# Mutating a minibinder against a DUF305 protein

Our target is a DUF305 domain-containing protein from Oxalobacteraceae.

Target sequence: MRQSSRKFATAFALAVIGLGMLRSVPAVEPAISTSGGHQHAATIAAVPAAFVASREKPYGALVDDAMAIMNDGMARAPMIGHADHDFAAMMIPHHQGAVDMAKAELLYGTNPVMRRLAQEIIVTQGQEIQVMQLELKKTSAAAPASH

Starting binder sequence: MSRVEEAMDILFKLLKRIAKSKIKVYALKSKYEDTDPELVKILEEIYEELSGLTDIVKQSSRILDAIEAEEA

This is the structural model for those sequences.
Amino acid sequence: MRQSSRKFATAFALAVIGLGMLRSVPAVEPAISTSGGHQHAATIAAVPAAFVASREKPYGALVDDAMAIMNDGMARAPMIGHADHDFAAMMIPHHQGAVDMAKAELLYGTNPVMRRLAQEIIVTQGQEIQVMQLELKKTSAAAPASH
Amino acid sequence: MSRVEEAMDILFKLLKRIAKSKIKVYALKSKYEDTDPELVKILEEIYEELSGLTDIVKQSSRILDAIEAEEA
């Protein structure tokens, strides 16, 4: 590991610096969660085993599937009274719901801004799910010794 | 395909590559977390830089979205 990175580090740093600051001109992020209106607890008879992004269902039905899978995963999340664990256990299925709904947007949406946001959700929240899964794996593999 | 659409496609590819790299860096950090604190510190710094690149990509996408909205 002697000195193989001297030129790469320099070029990488310049790219980061050159893009400037978050003058976040369009950083208005209203957290829009279009859940397809109100909850019809009686209209979802069964939880799908997996989300399938397909045009065989209309948009509203895809959103209902995403919501059902998410709610079931959150209800089954193991809560052990440790904040870091419980946060990840709950947020993984919550994030998956956002990813699944974003896939439905890519099937049916025509607004370029909304479609771009959906793509970003899929990539960034997908990455966050994997990080949280790695963290949970660490705690289940190592018995928490209080001493 | 418009120039804006081409730029957006490039930014999406970049976003995916950054996310892939962040996952690999994080997994490596987790592997060495208890055995090599100097390496872990470097990996944390790299992860933070990659997160900064994600933010820059998102900001660039918002500027292009605004340009597209003005043309409509």
């Amino acid at each position: 590991m002697r000195q193989s990175s001297r030129k790469f580090a320099t070029a990488f740093a310049l790219a980061v610096i050159g893009l400037g600051m978050l003058r976040s001109v369009p950083a208005v992020e209203p957290a829009i969660s279009t859940s397809g209106g109100h909850q019809h607890a009686a209209t979802i008879a069964a939880v799908p085993a997996a989300f399938v992004a397909s045009r065989e269902k209309p948009y509203g039905a895809l959103v209902d599937d995403a919501m059902a899978i998410m709610n079931d995963g959150m209800a089954r999340a193991p809560m052990i009274g440790h904040a870091d664990h419980d946060f990840a256990a709950m947020m993984i299925p919550h994030h998956q719901g956002a990813v699944d709904m974003a896939k439905a947007e890519l099937l049916y949406g025509t607004n370029p801004v909304m479609r771009r946001l959906a793509q970003e959700i899929i990539v960034t929240q997908g990455q966050e799910i994997q990080v949280m899964q790695l963290e949970l794996k660490k705690t289940s593999a190592a018995a928490p010794a209080s001493h | 395909m418009s120039r804006v659409e081409e730029a957006m496609d490039i930014l999406f590819k970049l976003l995916k590559r950054i996310a892939k790299s962040k996952i690999k860096v994080y997994a490596l950090k987790s592997k060495y977390e208890d055995t090599d604190p100097e390496l872990v510190k470097i990996l944390e710094e790299i992860y933070e830089e990659l997160s900064g690149l994600t933010d820059i990509v998102k900001q660039s996408s918002r500027i292009l979205d605004a340009i597209e909205a003005e043309e409509a």

Every structure and every change in binding we discuss comes from computation, and none from measurement.

## Trial 1: D9Q

We begin with D9Q, which is predicted to be neutral. This position on the binder's first helix makes no lasting contact with the target as either aspartate or glutamine. The starting design remains the current lead.

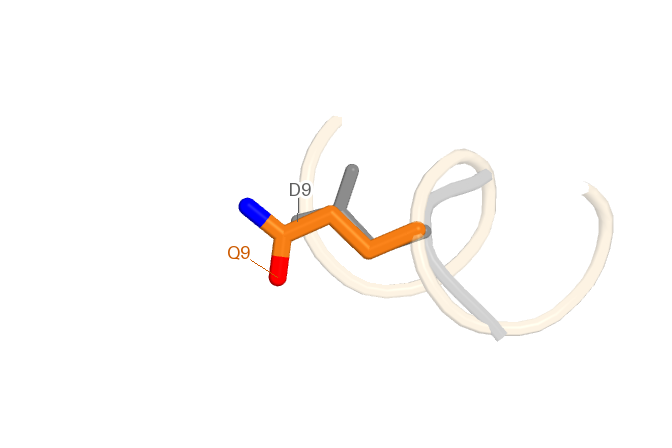
D9Q, with no target residue near enough to draw; in the close-ups, old side chains are gray, new ones orange and target residues blue. Only one of the repeated predictions is pictured each time, with dashes for its possible hydrogen bonds; only those that persist from model to model count as bonds in the text.

## Trial 2: G52E

G52E outperforms the starting design in silico and becomes the current lead. The contacts don't tell us why, since neither Gly52 nor Glu52 engages the target. Glutamate favors helices more than glycine does, so it may steady the binder's second helix.

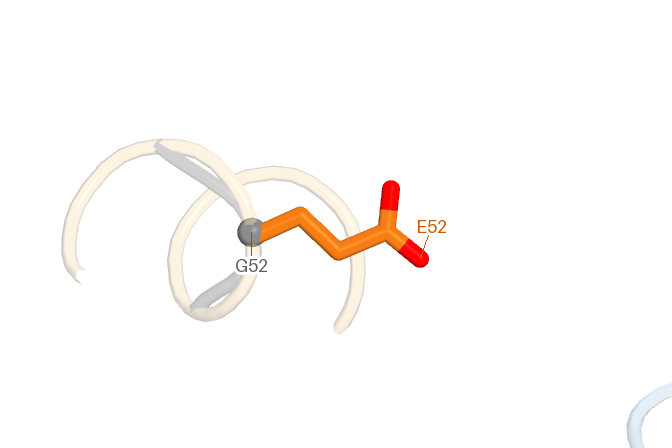
G52E, with no target residue close enough to show.

## Trial 3: R62M

Further along that helix, R62M is predicted to destabilize the complex. The binder's Arg62 forms a salt bridge with the target's Glu120, while uncharged methionine finds no steady partner. The binder's Asp65 gains contact with the target's Arg116, but that apparently cannot replace the charge pair. We keep Arg62.

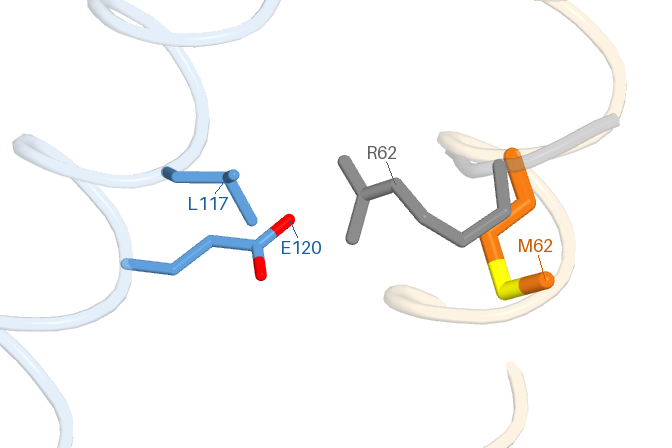
R62M beside the target's Leu117 and Glu120.

## Trial 4: I23H

I23H scores below the current lead. Ile23, on the binder's first helix, rests against the target's Gln127 and Gln130. With histidine, the binder cannot be placed reliably, so we can only infer that a polar ring fits here less well than a branched hydrocarbon. Isoleucine stays.

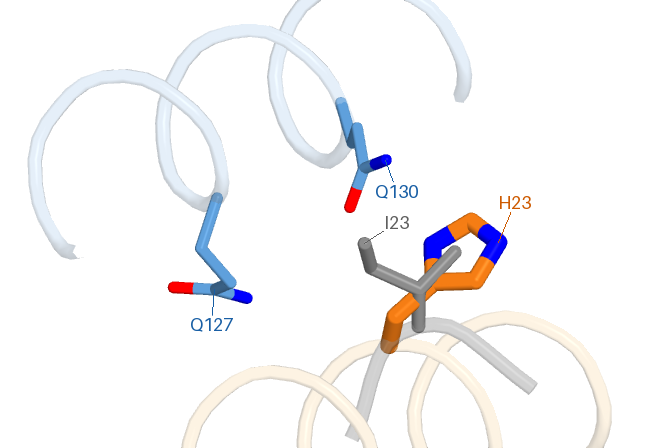
I23H with the target's Gln127 and Gln130.

## Trial 5: M8L

M8L is predicted to be beneficial, and it joins G52E in the current lead. Both side chains lie against the target's Arg116. Leucine is less flexible than methionine and may pay less to settle there, though the contacts show no clear advantage. Indeed, the binder's Arg62 now sits near that similarly charged Arg116.

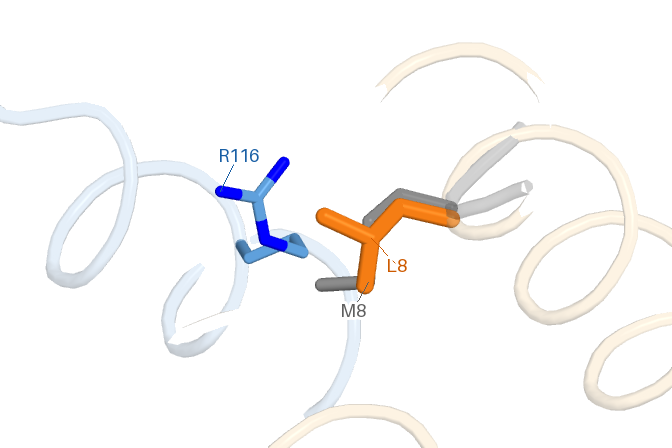
M8L next to the target's Arg116.

## Trial 6: S61Y

With S61Y, the design scores far below the current lead. Ser61, on the binder's second helix, only grazes the target's Glu120, and the tyrosine variant yields no trustworthy arrangement of the complex. Perhaps a rigid aromatic ring cannot be accommodated beside that carboxylate. We set it aside.

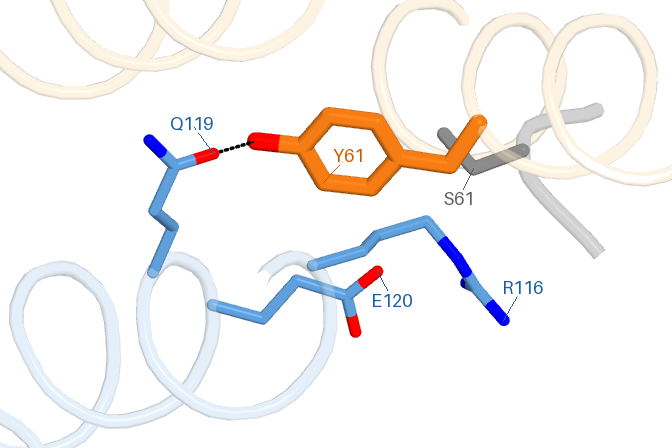
S61Y among the target's Arg116, Gln119 and Glu120.

## Trial 7: Y47I

Y47I underperforms in silico. From the binder's second helix, Tyr47 hydrogen-bonds to the target's Gln127. Isoleucine is shorter and has no hydroxyl; it loses touch with the target, and the binder moves. That suggests the hydrogen bond helps hold it in position, and we retain Tyr47.

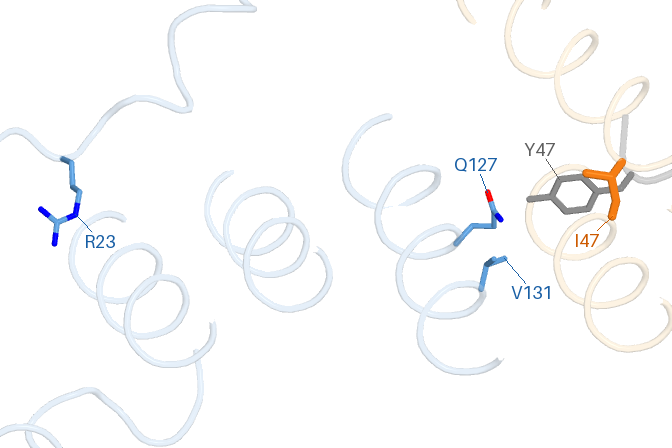
Y47I with the target's Arg23, Gln127 and Val131.

## Trial 8: A19R

A19R is predicted to destabilize the complex severely. Ala19, on the binder's first helix, nestles against the target's Gln127. Arginine keeps that contact, reaches the target's Val123 and hydrogen-bonds to the backbone of its Ile122.

But look at the neighbors. As the binder repositions, its Leu15 leaves the target's Glu120 and Thr124, and its Lys16 leaves Val123. The binder's Phe12 picks up the target's Leu106 and Ile122, and its Lys58 meets Glu120, yet these gains seem a poor exchange for the original fit. Alanine stays.

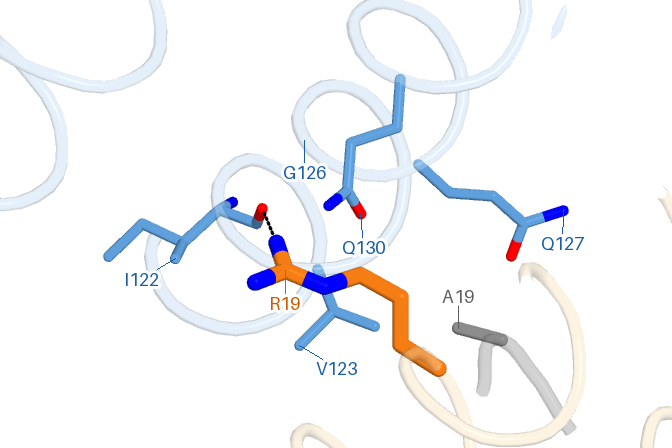
A19R amid the target's Ile122, Val123, Gly126, Gln127 and Gln130.

## Trial 9: Q59E

For Q59E, the prediction is essentially no change. Gln59, on the binder's second helix, touches the target's own Phe12. Glutamate gives up that contact and the binder resettles, so it appears dispensable. The current lead stands.

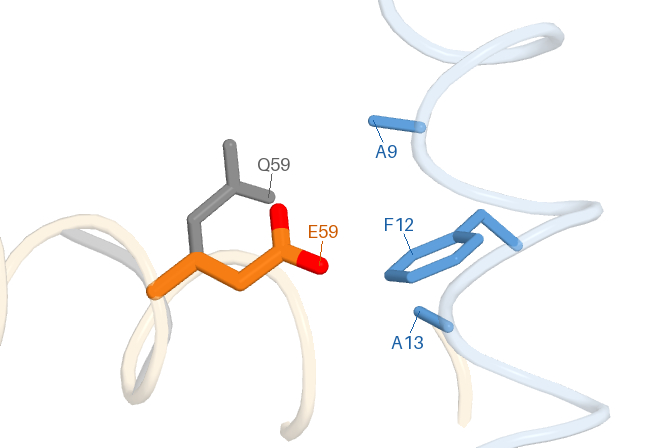
Q59E near the target's Ala9, Phe12 and Ala13.

## Trial 10: K13E

K13E scores level with the current lead and is not adopted. The binder's placement changes, but neither residue at this first-helix position holds on to the target, which probably explains why reversing the charge matters so little.

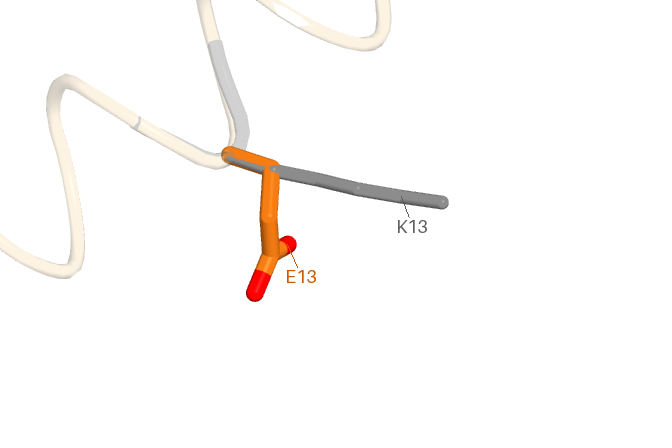
K13E, with no target residue within drawing range.

## Trial 11: K16R

K16R is predicted to be neutral. Lysine and arginine on the binder's first helix both lean on the target's Val123, despite a change in docking position. Presumably either one's hydrocarbon stem can cover the valine. We stay with lysine.

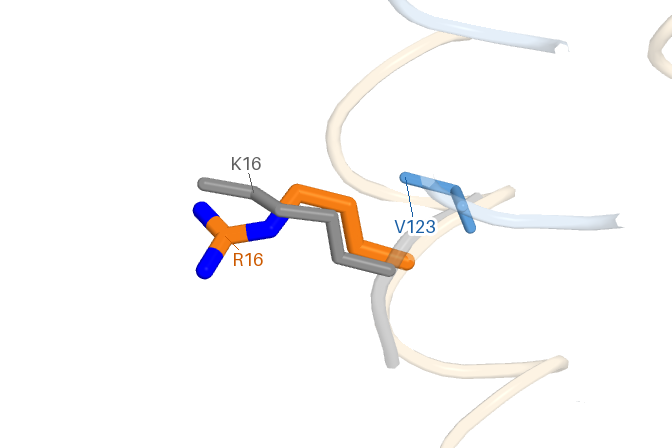
K16R against the target's Val123.

## Trial 12: D55E

In silico, D55E performs on a par with the current lead. The binder sits differently, but lengthening this acidic side chain on its second helix still gives it no stable partner on the target. Asp55 remains.

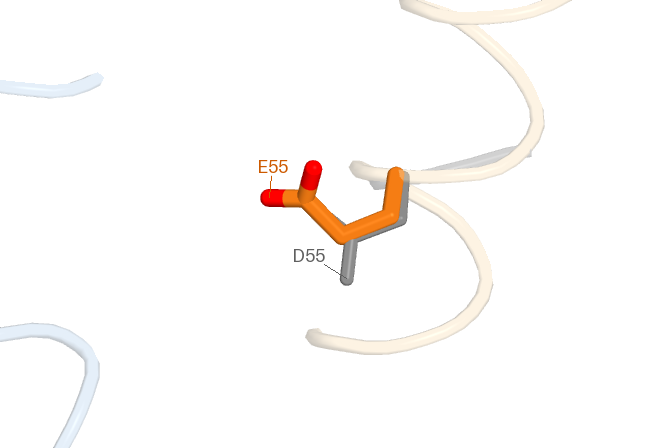
D55E, with no target residue nearby to display.

## Trial 13: A19K

A19K is predicted to be strongly deleterious and is dropped. Where the binder's alanine fits against the target's Gln127, lysine leaves us without a dependable model of the complex. Taken with arginine, this suggests there is too little room for a long, charged side chain.

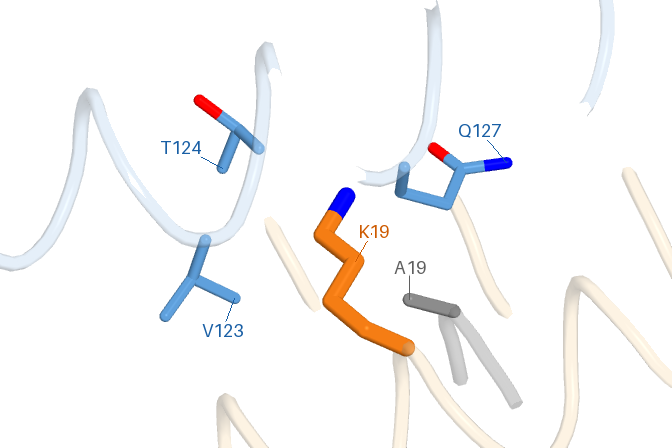
A19K with the target's Val123, Thr124 and Gln127.

## Trial 14: K22L

K22L scores about the same as the current lead, so we keep lysine. Both residues reach from the binder's first helix to the target's Gln127, implying that the charge is optional. As the binder adjusts, its Tyr26 loses packing against the target's Glu135, while its Glu33 escapes that same residue's negative charge; these effects may offset each other.

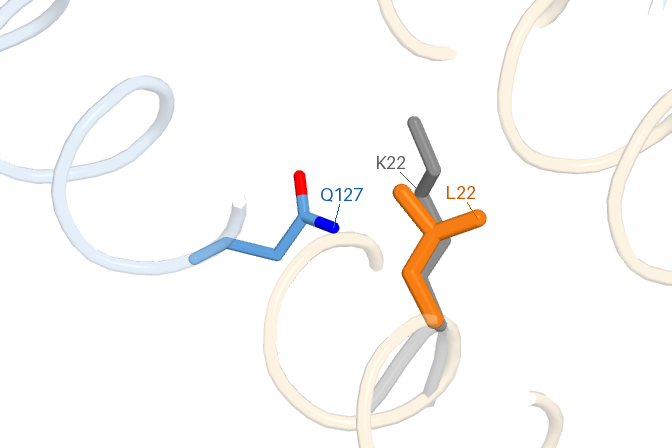
K22L alongside the target's Gln127.

## Trial 15: S61R

S61R is predicted to stabilize the complex, and we carry it into the current lead. Serine merely brushes the target's Glu120. Arginine lies along the target's Arg116 and Glu120, forms a salt bridge with Glu120, and hydrogen-bonds to Gln119 and the backbone of Arg116. The binder also moves, taking its Arg62 away from the positive charge of Arg116.

Recall tyrosine at this position. Size alone cannot explain both results; the site seems to welcome a flexible side chain with a positive, hydrogen-bonding tip.

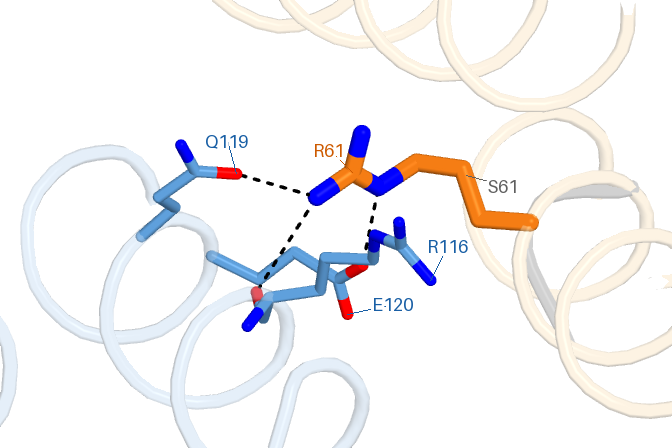
S61R among the target's Arg116, Gln119 and Glu120.

## Trial 16: K29E

K29E is predicted to be neutral and is not kept. Lys29, on the binder's first helix, sits near the target's Lys138. Glutamate removes that repulsion without gaining a steady partner, and the binder's Glu33 now lies against Lys138. Meanwhile, the binder's Tyr26 loses packing with the target's Glu135, and its Arg61 loses the backbone hydrogen bond to Arg116. Gains and losses may simply cancel.

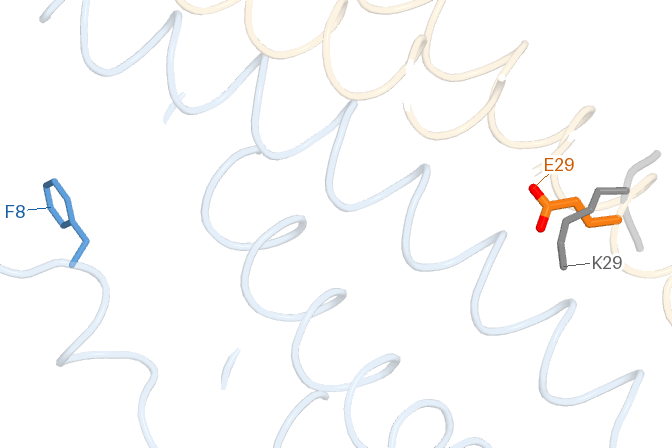
K29E with the target's Phe8.

## Trial 17: V25E

V25E underperforms the current lead in silico, and valine stays. Neither residue at this position on the binder's first helix contacts the target consistently, so direct contacts offer no explanation. The binder does shift, which hints at an indirect effect.

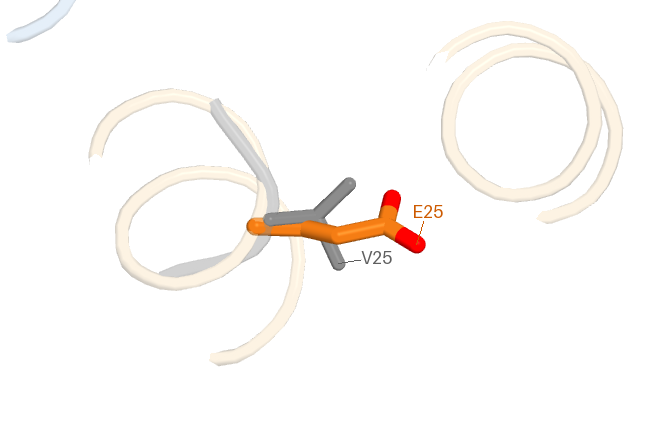
V25E, with no target residue close enough to appear.

## Trial 18: F12Q

F12Q is predicted to be highly deleterious. Phe12, on the binder's first helix, covers the target's Gln119 and Val123. Glutamine still touches Gln119 and even hydrogen-bonds to its backbone, but it lets go of Val123. The new bond likely cannot repay the lost hydrophobic contact, and we keep phenylalanine.

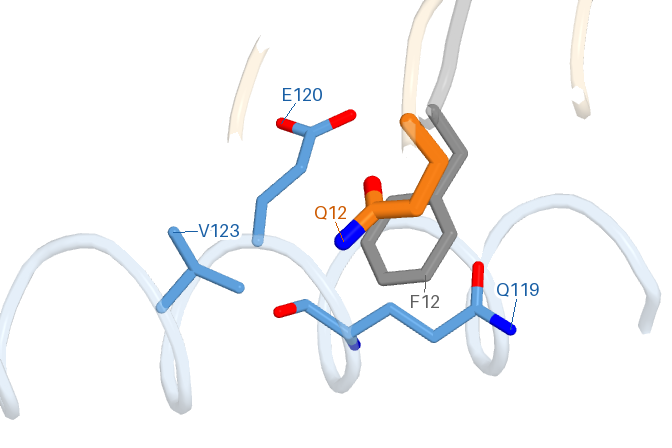
F12Q facing the target's Gln119, Glu120 and Val123.

## Trial 19: A19P

A19P scores far below the current lead and is discarded. Proline retains alanine's contact with the target's Gln127 and adds Val123, while the binder's Lys58 meets the target's Glu120. However, the binder's Leu15 loses the target's Val123 and Thr124, and its Lys16 loses Val123. Proline may distort the helix, and like arginine and lysine, it probably crowds a site sized for alanine.

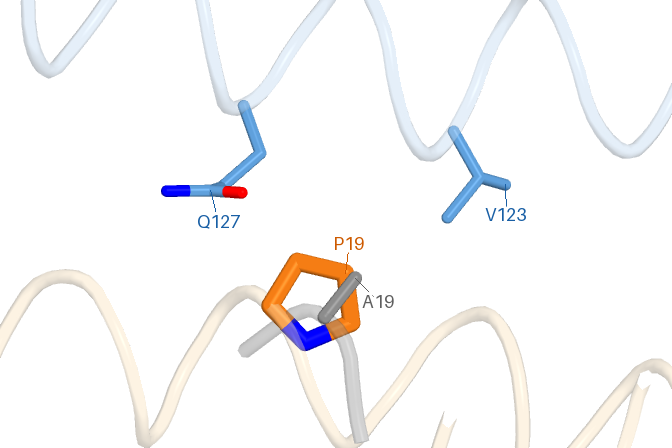
A19P beside the target's Val123 and Gln127.

## The resulting design

The best design overall carries M8L+G52E+S61R. It scores far above the starting design, and its interface is predicted with confidence.

Final binder sequence: MSRVEEALDILFKLLKRIAKSKIKVYALKSKYEDTDPELVKILEEIYEELSELTDIVKQSRRILDAIEAEEA

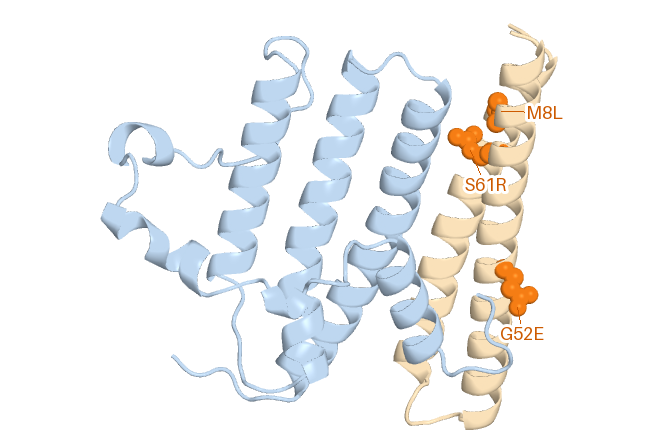
The whole final complex, with the target pale blue, the binder pale orange and the side chains changed by M8L+G52E+S61R as orange spheres.

## What this target wants

So what do the predictions favor? The binder's first helix follows the target's helical surface from Arg116 to Glu135. It does best with leucine at position 8, hydrophobic Phe12 over the target's Val123, a small alanine at 19 against Gln127, and aliphatic Ile23 beside Gln127 and Gln130. The binder's Leu15 and Tyr26 also make broad contact, though neither is mutated here.

On the second helix, the predictions favor polar partners: Tyr47 to hydrogen-bond with the target's Gln127, and arginines at 61 and 62 to pair with its Glu120. Away from the interface, glutamate is preferred to glycine at 52. Binder positions 9, 13, 16, 22, 29, 55 and 59 tolerate the substitutions tried.

The predictions argue against long side chains or proline at binder position 19, tyrosine at 61, the polar replacements tried at 12, 23 and 25, and giving up Tyr47 or Arg62. As Gln12 and Arg19 suggest, a new hydrogen bond is a poor bargain when it costs the packing around the target's Val123.